Side-chain chemistry of a nanobody against a Bacteroidales DUF3791 protein

A surface built from helices and loops, with charged, polar and greasy groups side by side, poses a problem of matching. A binder must cover nonpolar surface closely while offering partners to the polar groups it takes away from water. Here that surface belongs to a DUF3791 domain-containing protein from Bacteroidales, and the binder is a nanobody. All structures and binding outcomes below come from computational prediction, and none has been measured.

The target sequence is: MNNETQFLIDSLVERLVVWTMEEFNLSLQEALSVVYNSQLYEKILDVETGLYYQSSRYNYNLLRREITLGKIA

The starting nanobody is: EVQLVESGGGLVQAGGSLRLFCAASGFISRLYLDAWLRQAPGKRREWVATILNTGKTYYADSVKDRFTISRDNAKNTVSLQMNSLKPEDTAIYFCARREYILSGLSGVFGDYWGQGTQVTVSS

Modelled complex:
């Protein structure tokens, strides 16, 4: 993975963590765990998905759906 | 560990109202949510409503403005007020709890289900 791609992923993850902390009232440690253990994060790392090029809001909407709907839907 | 028991189902005429209750035991996480889902005969289970640990609520479009999810933290119960019921609301209603279990930097979601309560809306 090149430096530009890593920078985009890191920036995206930072935004996801902040928004997860805010929406779900989580500590930094809790939000980091949720984001890094999510299926969304695995797909962001897979460059073939193109998700790391999508906006932070687009990716966060996917994460919120995973957190709230997950396997119960 | 988490146990969920639904009650309050029954037979009601179209246009009527019912209130479902979900008694929960076991609360061990800061990130959790409670939800109601339903399953009509021959159909997939359908999400109905969710209430977050923060109290924020979400509804499926099919029930928005007719159903209200709420939580009583003192009694550890979640309820679903169903108004303006239609025959298409006929289903087994399940409550579910989804919680995030943290172990260091690792974590997993646990999902727990009740047994379901039948709601039948006659035309």
């Amino acid at each position: 993975m090149n430096n530009e791609t890593q920078f985009l992923i890191d920036s995206l993850v930072e935004r996801l963590v902040v928004w997860t902390m805010e929406e779900f009232n989580l500590s930094l440690q809790e939000a980091l765990s949720v984001v890094y253990n999510s299926q969304l994060y695995e797909k962001i790392l897979d460059v073939e998905t193109g998700l790391y090029y999508q906006s932070s809001r687009y990716n966060y909407n996917l994460l919120r759906r995973e957190i709230t709907l997950g396997k119960i839907a | 560990e988490v146990q969920l028991v639904e009650s309050g189902g029954g037979l009601v005429q179209a246009g009527g109202s019912l209130r479902l209750f979900c008694a929960a035991s076991g609360f061990i996480s800061r990130l959790y949510l409670d939800a109601w889902l339903r399953q009509a005969p021959g159909k997939r289970r359908e999400w109905v409503a969710t209430i977050l640990n923060t109290g924020k609520t979400y509804y499926a479009d099919s029930v928005k403005d007719r159903f209200t999810i709420s939580r009583d933290n003192a009694k550890n119960t979640v309820s679903l007020q169903m108004n303006s019921l239609k025959p298409e609301d006929t289903a087994i209603y399940f409550c579910a709890r989804r919680e995030y279990i943290l172990s260091g930097l690792s974590g997993v979601f646990g999902d727990y289900w009740g047994q379901g309560t039948q709601v039948t809306v006659s035309s």

Residues are numbered sequentially along each chain, without an antibody numbering scheme. Each candidate is compared with its parent, the best design up to that point. The starting nanobody cannot be placed on the target with confidence.

If R98N is tested, it should come out behind the parent. The substitution trades a long, positive side chain in the binder's CDR3 loop for a short, neutral amide. Neither design has a reliable pose, so contacts cannot explain the loss.

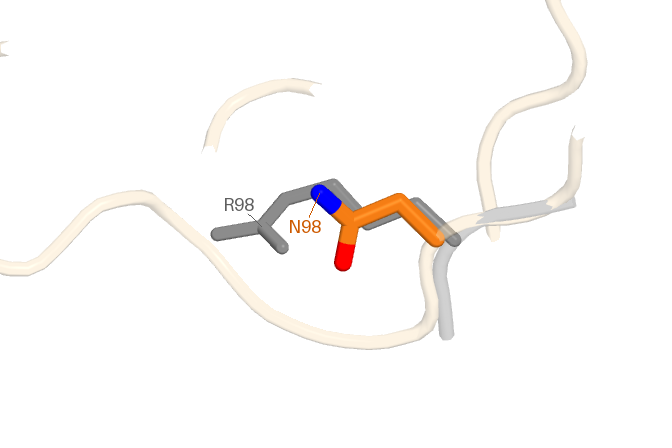
R98N, with the old binder laid onto the new pose, the old side chain gray and the new one orange; target residues, blue in close-ups, are too distant to appear here. Only one of the repeated predictions is pictured each time, with dashes for its possible hydrogen bonds; the discussion ignores those that don't recur across predictions.

The binder bearing Y100P is predicted to underperform the parent. Proline removes an aromatic ring and a hydroxyl from CDR3 and restricts its backbone. Any of these changes could matter, but the placement is too uncertain to tell.

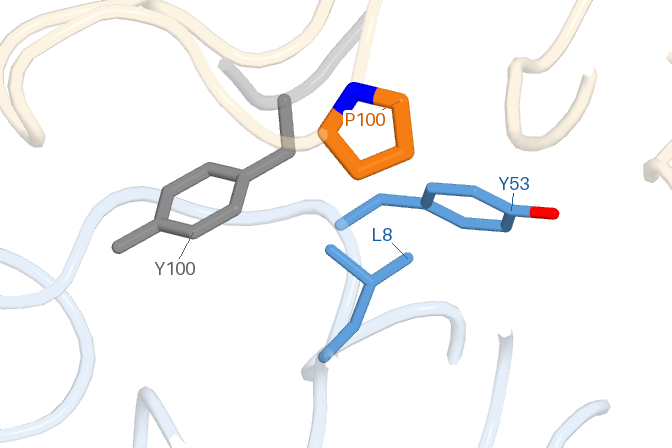
Y100P, with the old binder laid onto the new pose, and target Leu8 and Tyr53.

Here is the call for R98Y: predicted binding is down. Tyrosine keeps bulk at this CDR3 position, which suggests that size alone does not replace arginine, although there are no trustworthy contacts to check.

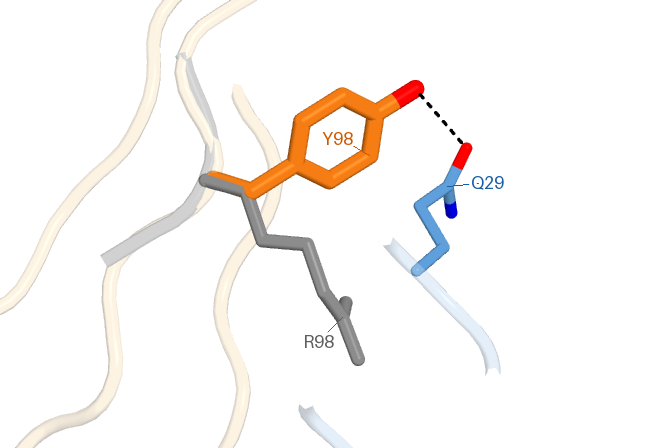
R98Y, with the old binder laid onto the new pose, and target Gln29.

Following L33Y, N53G and R98N together, binding to the target is expected to be reduced. CDR1 gains a ring, CDR2 loses a side chain and CDR3 loses a charge. The pose remains unsettled and the effects cannot be separated, so the starting design stays the parent.

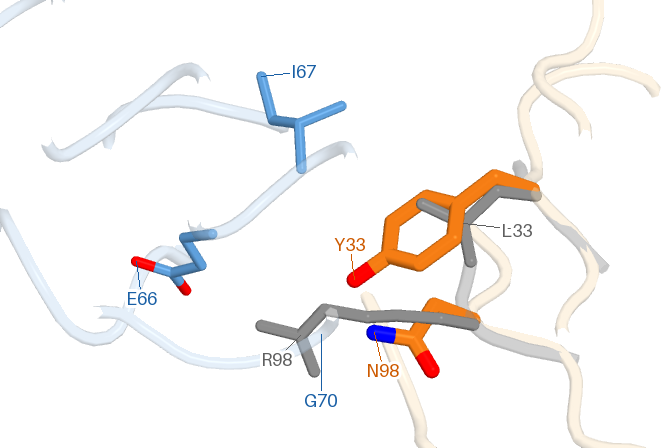
R98N and L33Y, with the old binder laid onto the new pose, and target Glu66, Ile67 and Gly70.

If L102F is tested, it should come out ahead of the parent. The nanobody now takes a credible pose, in which Phe102 of CDR3 rests against Glu30, Ser33 and Val34 on a target helix. A broad, flat ring plausibly covers these neighbouring turns better than leucine does. L102F is carried forward.

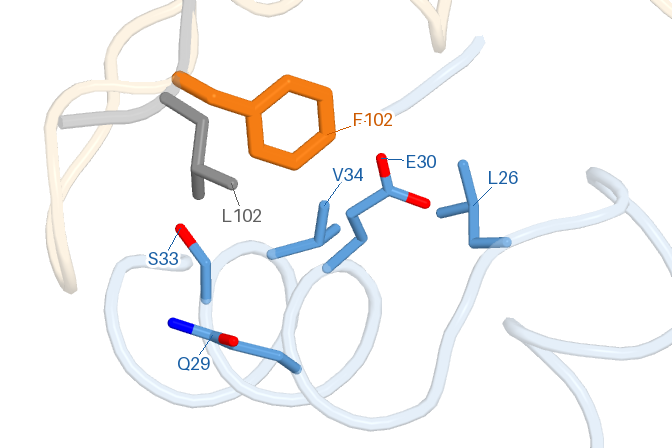
L102F, with target Leu26, Gln29, Glu30, Ser33 and Val34.

On this new background, the binder bearing R98N is predicted to underperform the parent by a wide margin. In the parent, Arg98 hydrogen bonds to the backbone of target Glu66 and Ile67, near the end of a helix. With asparagine, the defined pose disappears. Backbone carbonyls at a helix end suit a positive hydrogen bond donor, and asparagine probably lacks both the reach and the charge.

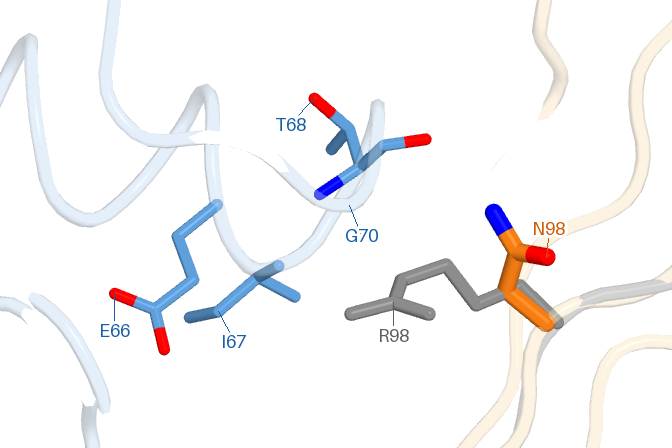
R98N laid onto the parent's pose, with target Glu66, Ile67, Thr68 and Gly70.

Here is the call for R30Y, N53H and Y100R together: predicted binding is sharply down. In the parent, Arg30 of CDR1 forms a salt bridge with target Glu30 and a hydrogen bond to the backbone of target Asn25. Asn53 of CDR2 bonds to the backbone of target Phe24, while Tyr100 of CDR3 lies against target Ser33 and Val34 and hydrogen bonds to that serine. The candidate alters all of these side chains and has no dependable placement, so no single substitution can be blamed.

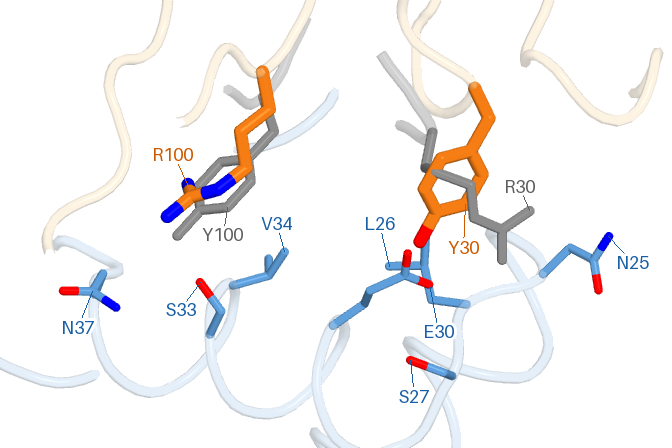
Y100R and R30Y laid onto the parent's pose, with target residues including Asn25, Glu30, Ser33 and Val34.

Following L33I, predicted binding is greatly enhanced. Leu33 in CDR1 contacts target Thr68, whereas isoleucine reaches target Ile67 as well. Further contacts appear elsewhere: binder Leu52 meets target Glu23, binder Lys56 forms a salt bridge with the same glutamate, and binder Arg98 settles against target Leu69. Leucine and isoleucine are isomers, so the likely cause is shape, with a branch nearer the backbone seating the nanobody more snugly. L33I joins the parent.

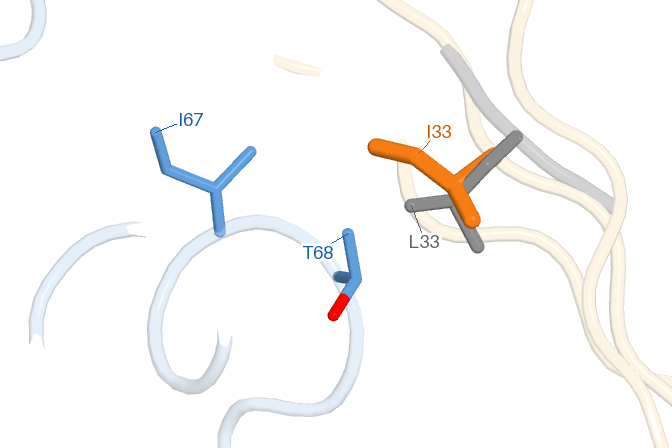
L33I, with target Ile67 and Thr68.

If A35I is tested, it should come out about level with the parent. Ala35 in CDR1 only grazes target Ile72, and isoleucine merely brushes target Thr68 and Ile72. The added carbon apparently buries little extra surface, and alanine is kept.

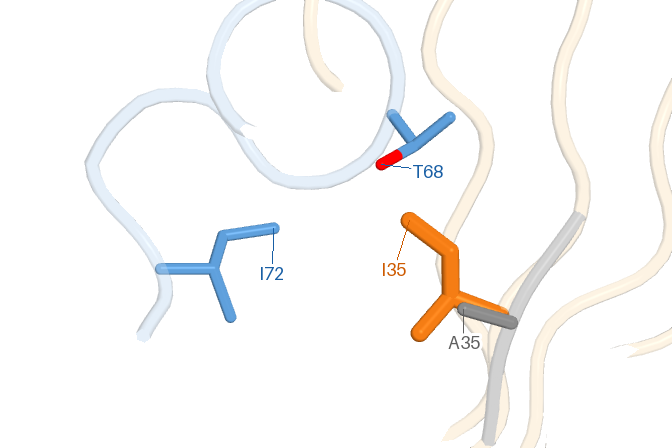
A35I, with target Thr68 and Ile72.

The binder bearing I33L, L105Y and D111E is predicted to fall far short of the parent. Leucine at binder position 33 gives up target Ile67. In CDR3, Glu111 fails to hold the contact that aspartate makes with target Ile72, while Tyr105 retains the hydrogen bond to target Asn37, which uses the binder's backbone. Binder Trp47 also loses target Leu69, and binder Leu52 and Lys56 lose target Glu23. The interface thins in several places, but each substitution's share is unknown.

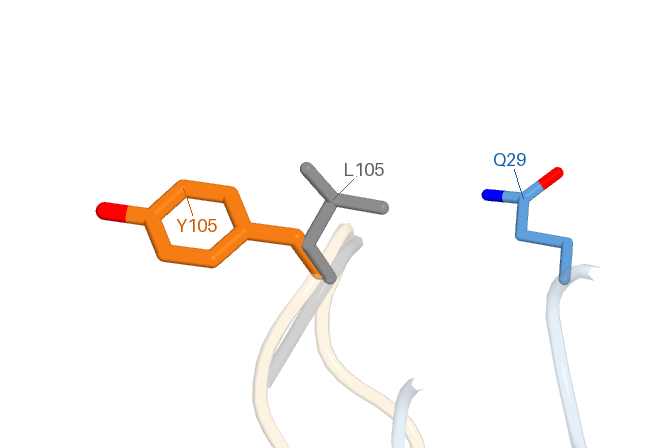
L105Y, with target Gln29.

Here is the call for Y58R, A96V and F109W together: predicted binding is up. In CDR3, Val96 sits firmly against target Ile72, which alanine scarcely reaches, and Trp109 covers target Ile67 as phenylalanine does. In CDR2, Arg58 gives up tyrosine's hydrogen bond to target Glu23 and only skims target Thr68. Binder Leu52 and Lys56 let go of that glutamate too. Better nonpolar packing may outweigh these losses, though no substitution is examined alone. All three are carried forward.

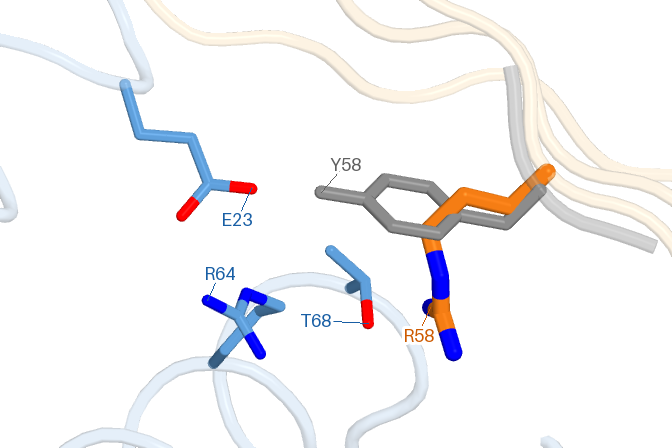
Y58R, with target Glu23, Arg64 and Thr68.

Following F102N, binding is expected to be reduced. Binder Asn102 gains a hydrogen bond to target Ser33 but loses the ring's packing across target Glu30, Ser33 and Val34. A surface hydrogen bond must compete with water, so it probably cannot repay the lost coverage.

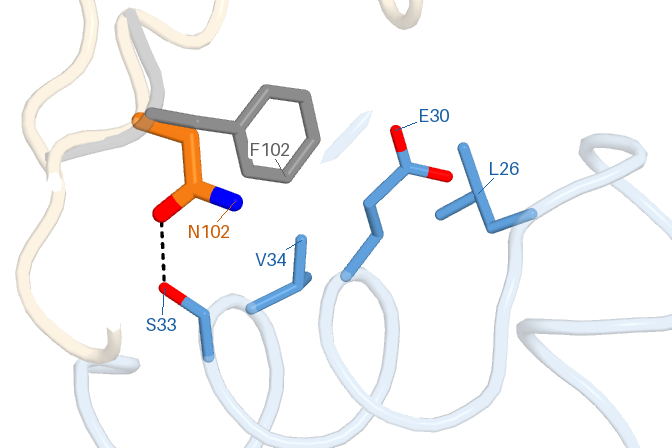
F102N, with target Leu26, Glu30, Ser33 and Val34.

If D111I is tested, it should come out behind the parent. Binder Asp111 lies against target Ile72, so a greasy replacement might seem a natural match, yet isoleucine makes no lasting contact. Binder Val96 also loses target Ile72, and framework Leu37 loses target Ile72 and Ala73. Since glutamate at this position also lacks a steady contact, the short aspartate may help shape the base of CDR3 around the target's tail.

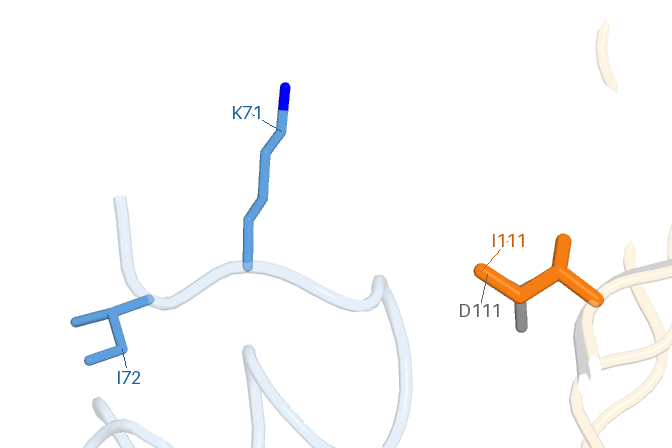
D111I, with target Lys71 and Ile72.

The binder bearing R98Q is predicted to underperform the parent severely. Besides bonding to the backbone of target Glu66 and Ile67, binder Arg98 here lies along target Leu69 and Ile72. Glutamine can donate hydrogen bonds, but it is shorter and uncharged, and the candidate finds no convincing pose. Taken with asparagine and tyrosine, this suggests a need for arginine's combination of reach, charge and donor groups.

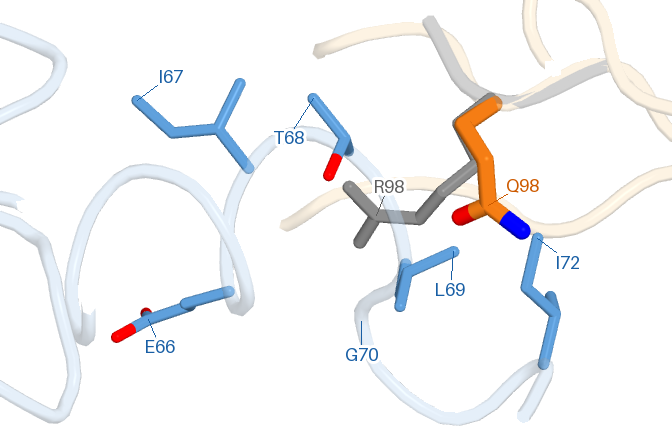
R98Q laid onto the parent's pose, with target residues including Glu66, Ile67, Leu69 and Ile72.

Here is the call for I33L alone: predicted binding is down. Binder Leu33 keeps target Thr68 but again loses target Ile67, and framework Leu37 parts from target Ala73. Isoleucine is thus preferred on two different backgrounds, which supports the argument from shape.

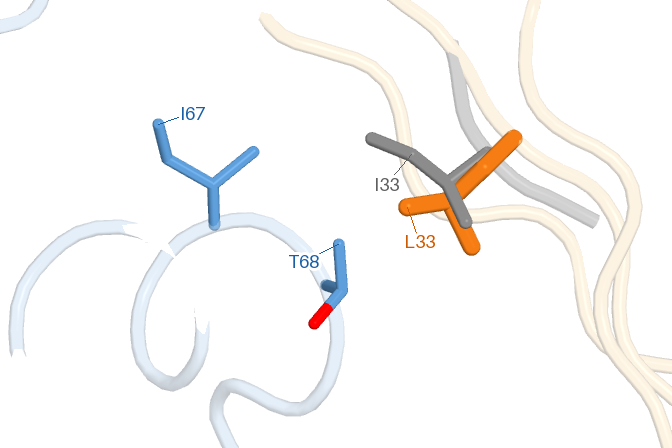
I33L, with target Ile67 and Thr68.

Following R98W, F102I and S106F, all in CDR3, predicted binding is greatly reduced. The candidate replaces the arginine that bonds to the target backbone, removes the ring that covers target Glu30, Ser33 and Val34, and adds bulk where the backbone of binder Ser106 bonds to target Ser33. No reliable pose remains. Losing arginine could be enough, given the single substitutions there, but this candidate cannot separate the causes.

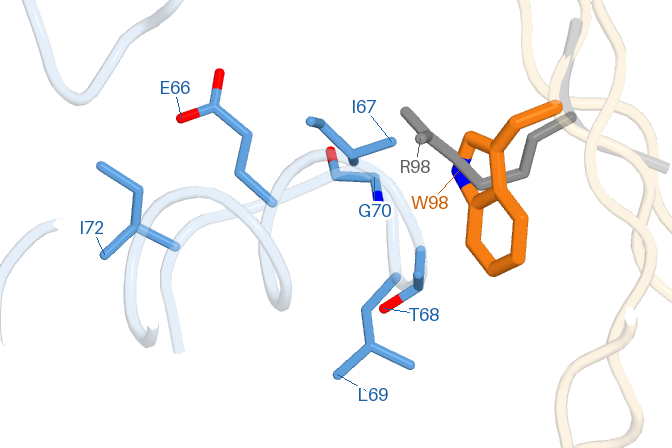
R98W laid onto the parent's pose, with target residues including Glu66, Ile67, Leu69 and Ile72.

The best design of the series carries L33I, Y58R, A96V, L102F and F109W. It is predicted to bind far better than the start, with moderate confidence in its modelled interface.

Its sequence is: EVQLVESGGGLVQAGGSLRLFCAASGFISRLYIDAWLRQAPGKRREWVATILNTGKTRYADSVKDRFTISRDNAKNTVSLQMNSLKPEDTAIYFCVRREYIFSGLSGVWGDYWGQGTQVTVSS

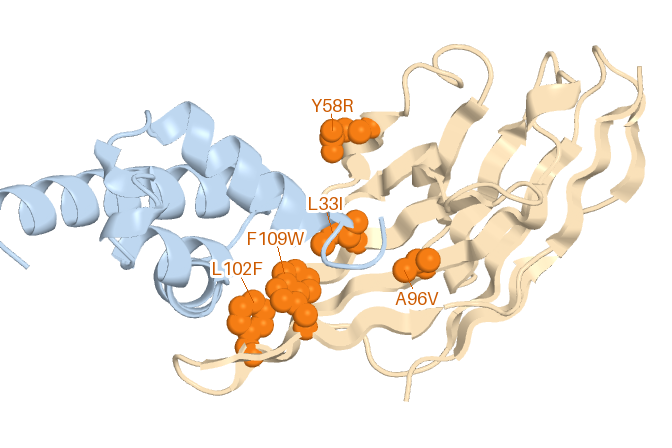
The whole final complex, with the target pale blue, the binder pale orange and the side chains that differ from the start as orange spheres.

The predictions favor a binder that holds two regions of this target. At the C-terminal stretch, from target Glu66 to Ala73, they favor arginine at binder position 98 to bond with the backbone and isoleucine at 33 to fit target Ile67 and Thr68. Nonpolar side chains surround these, with binder Leu37, Val96 and Trp113 on target Ile72, binder Trp47 on target Leu69 and binder Trp109 on target Ile67, although their individual worth is untested. Aspartate is preferred at binder position 111 despite its greasy neighbour.

Along target Phe24 to Asn37, the predictions favor an aromatic ring at binder position 102, beside Tyr100. Binder Arg30 and Asn53 supply polar contacts, binder Leu31, Leu52 and Thr54 cover target Phe24, and binder positions 105 and 106 bond through their backbone. Extra bulk at binder position 35 brings no clear gain, and contacts with target Glu23 appear negotiable. The changes to avoid in the binder, on these predictions, are replacing Arg98 and placing leucine at 33, proline at 100, a small polar side chain at 102 or isoleucine at 111.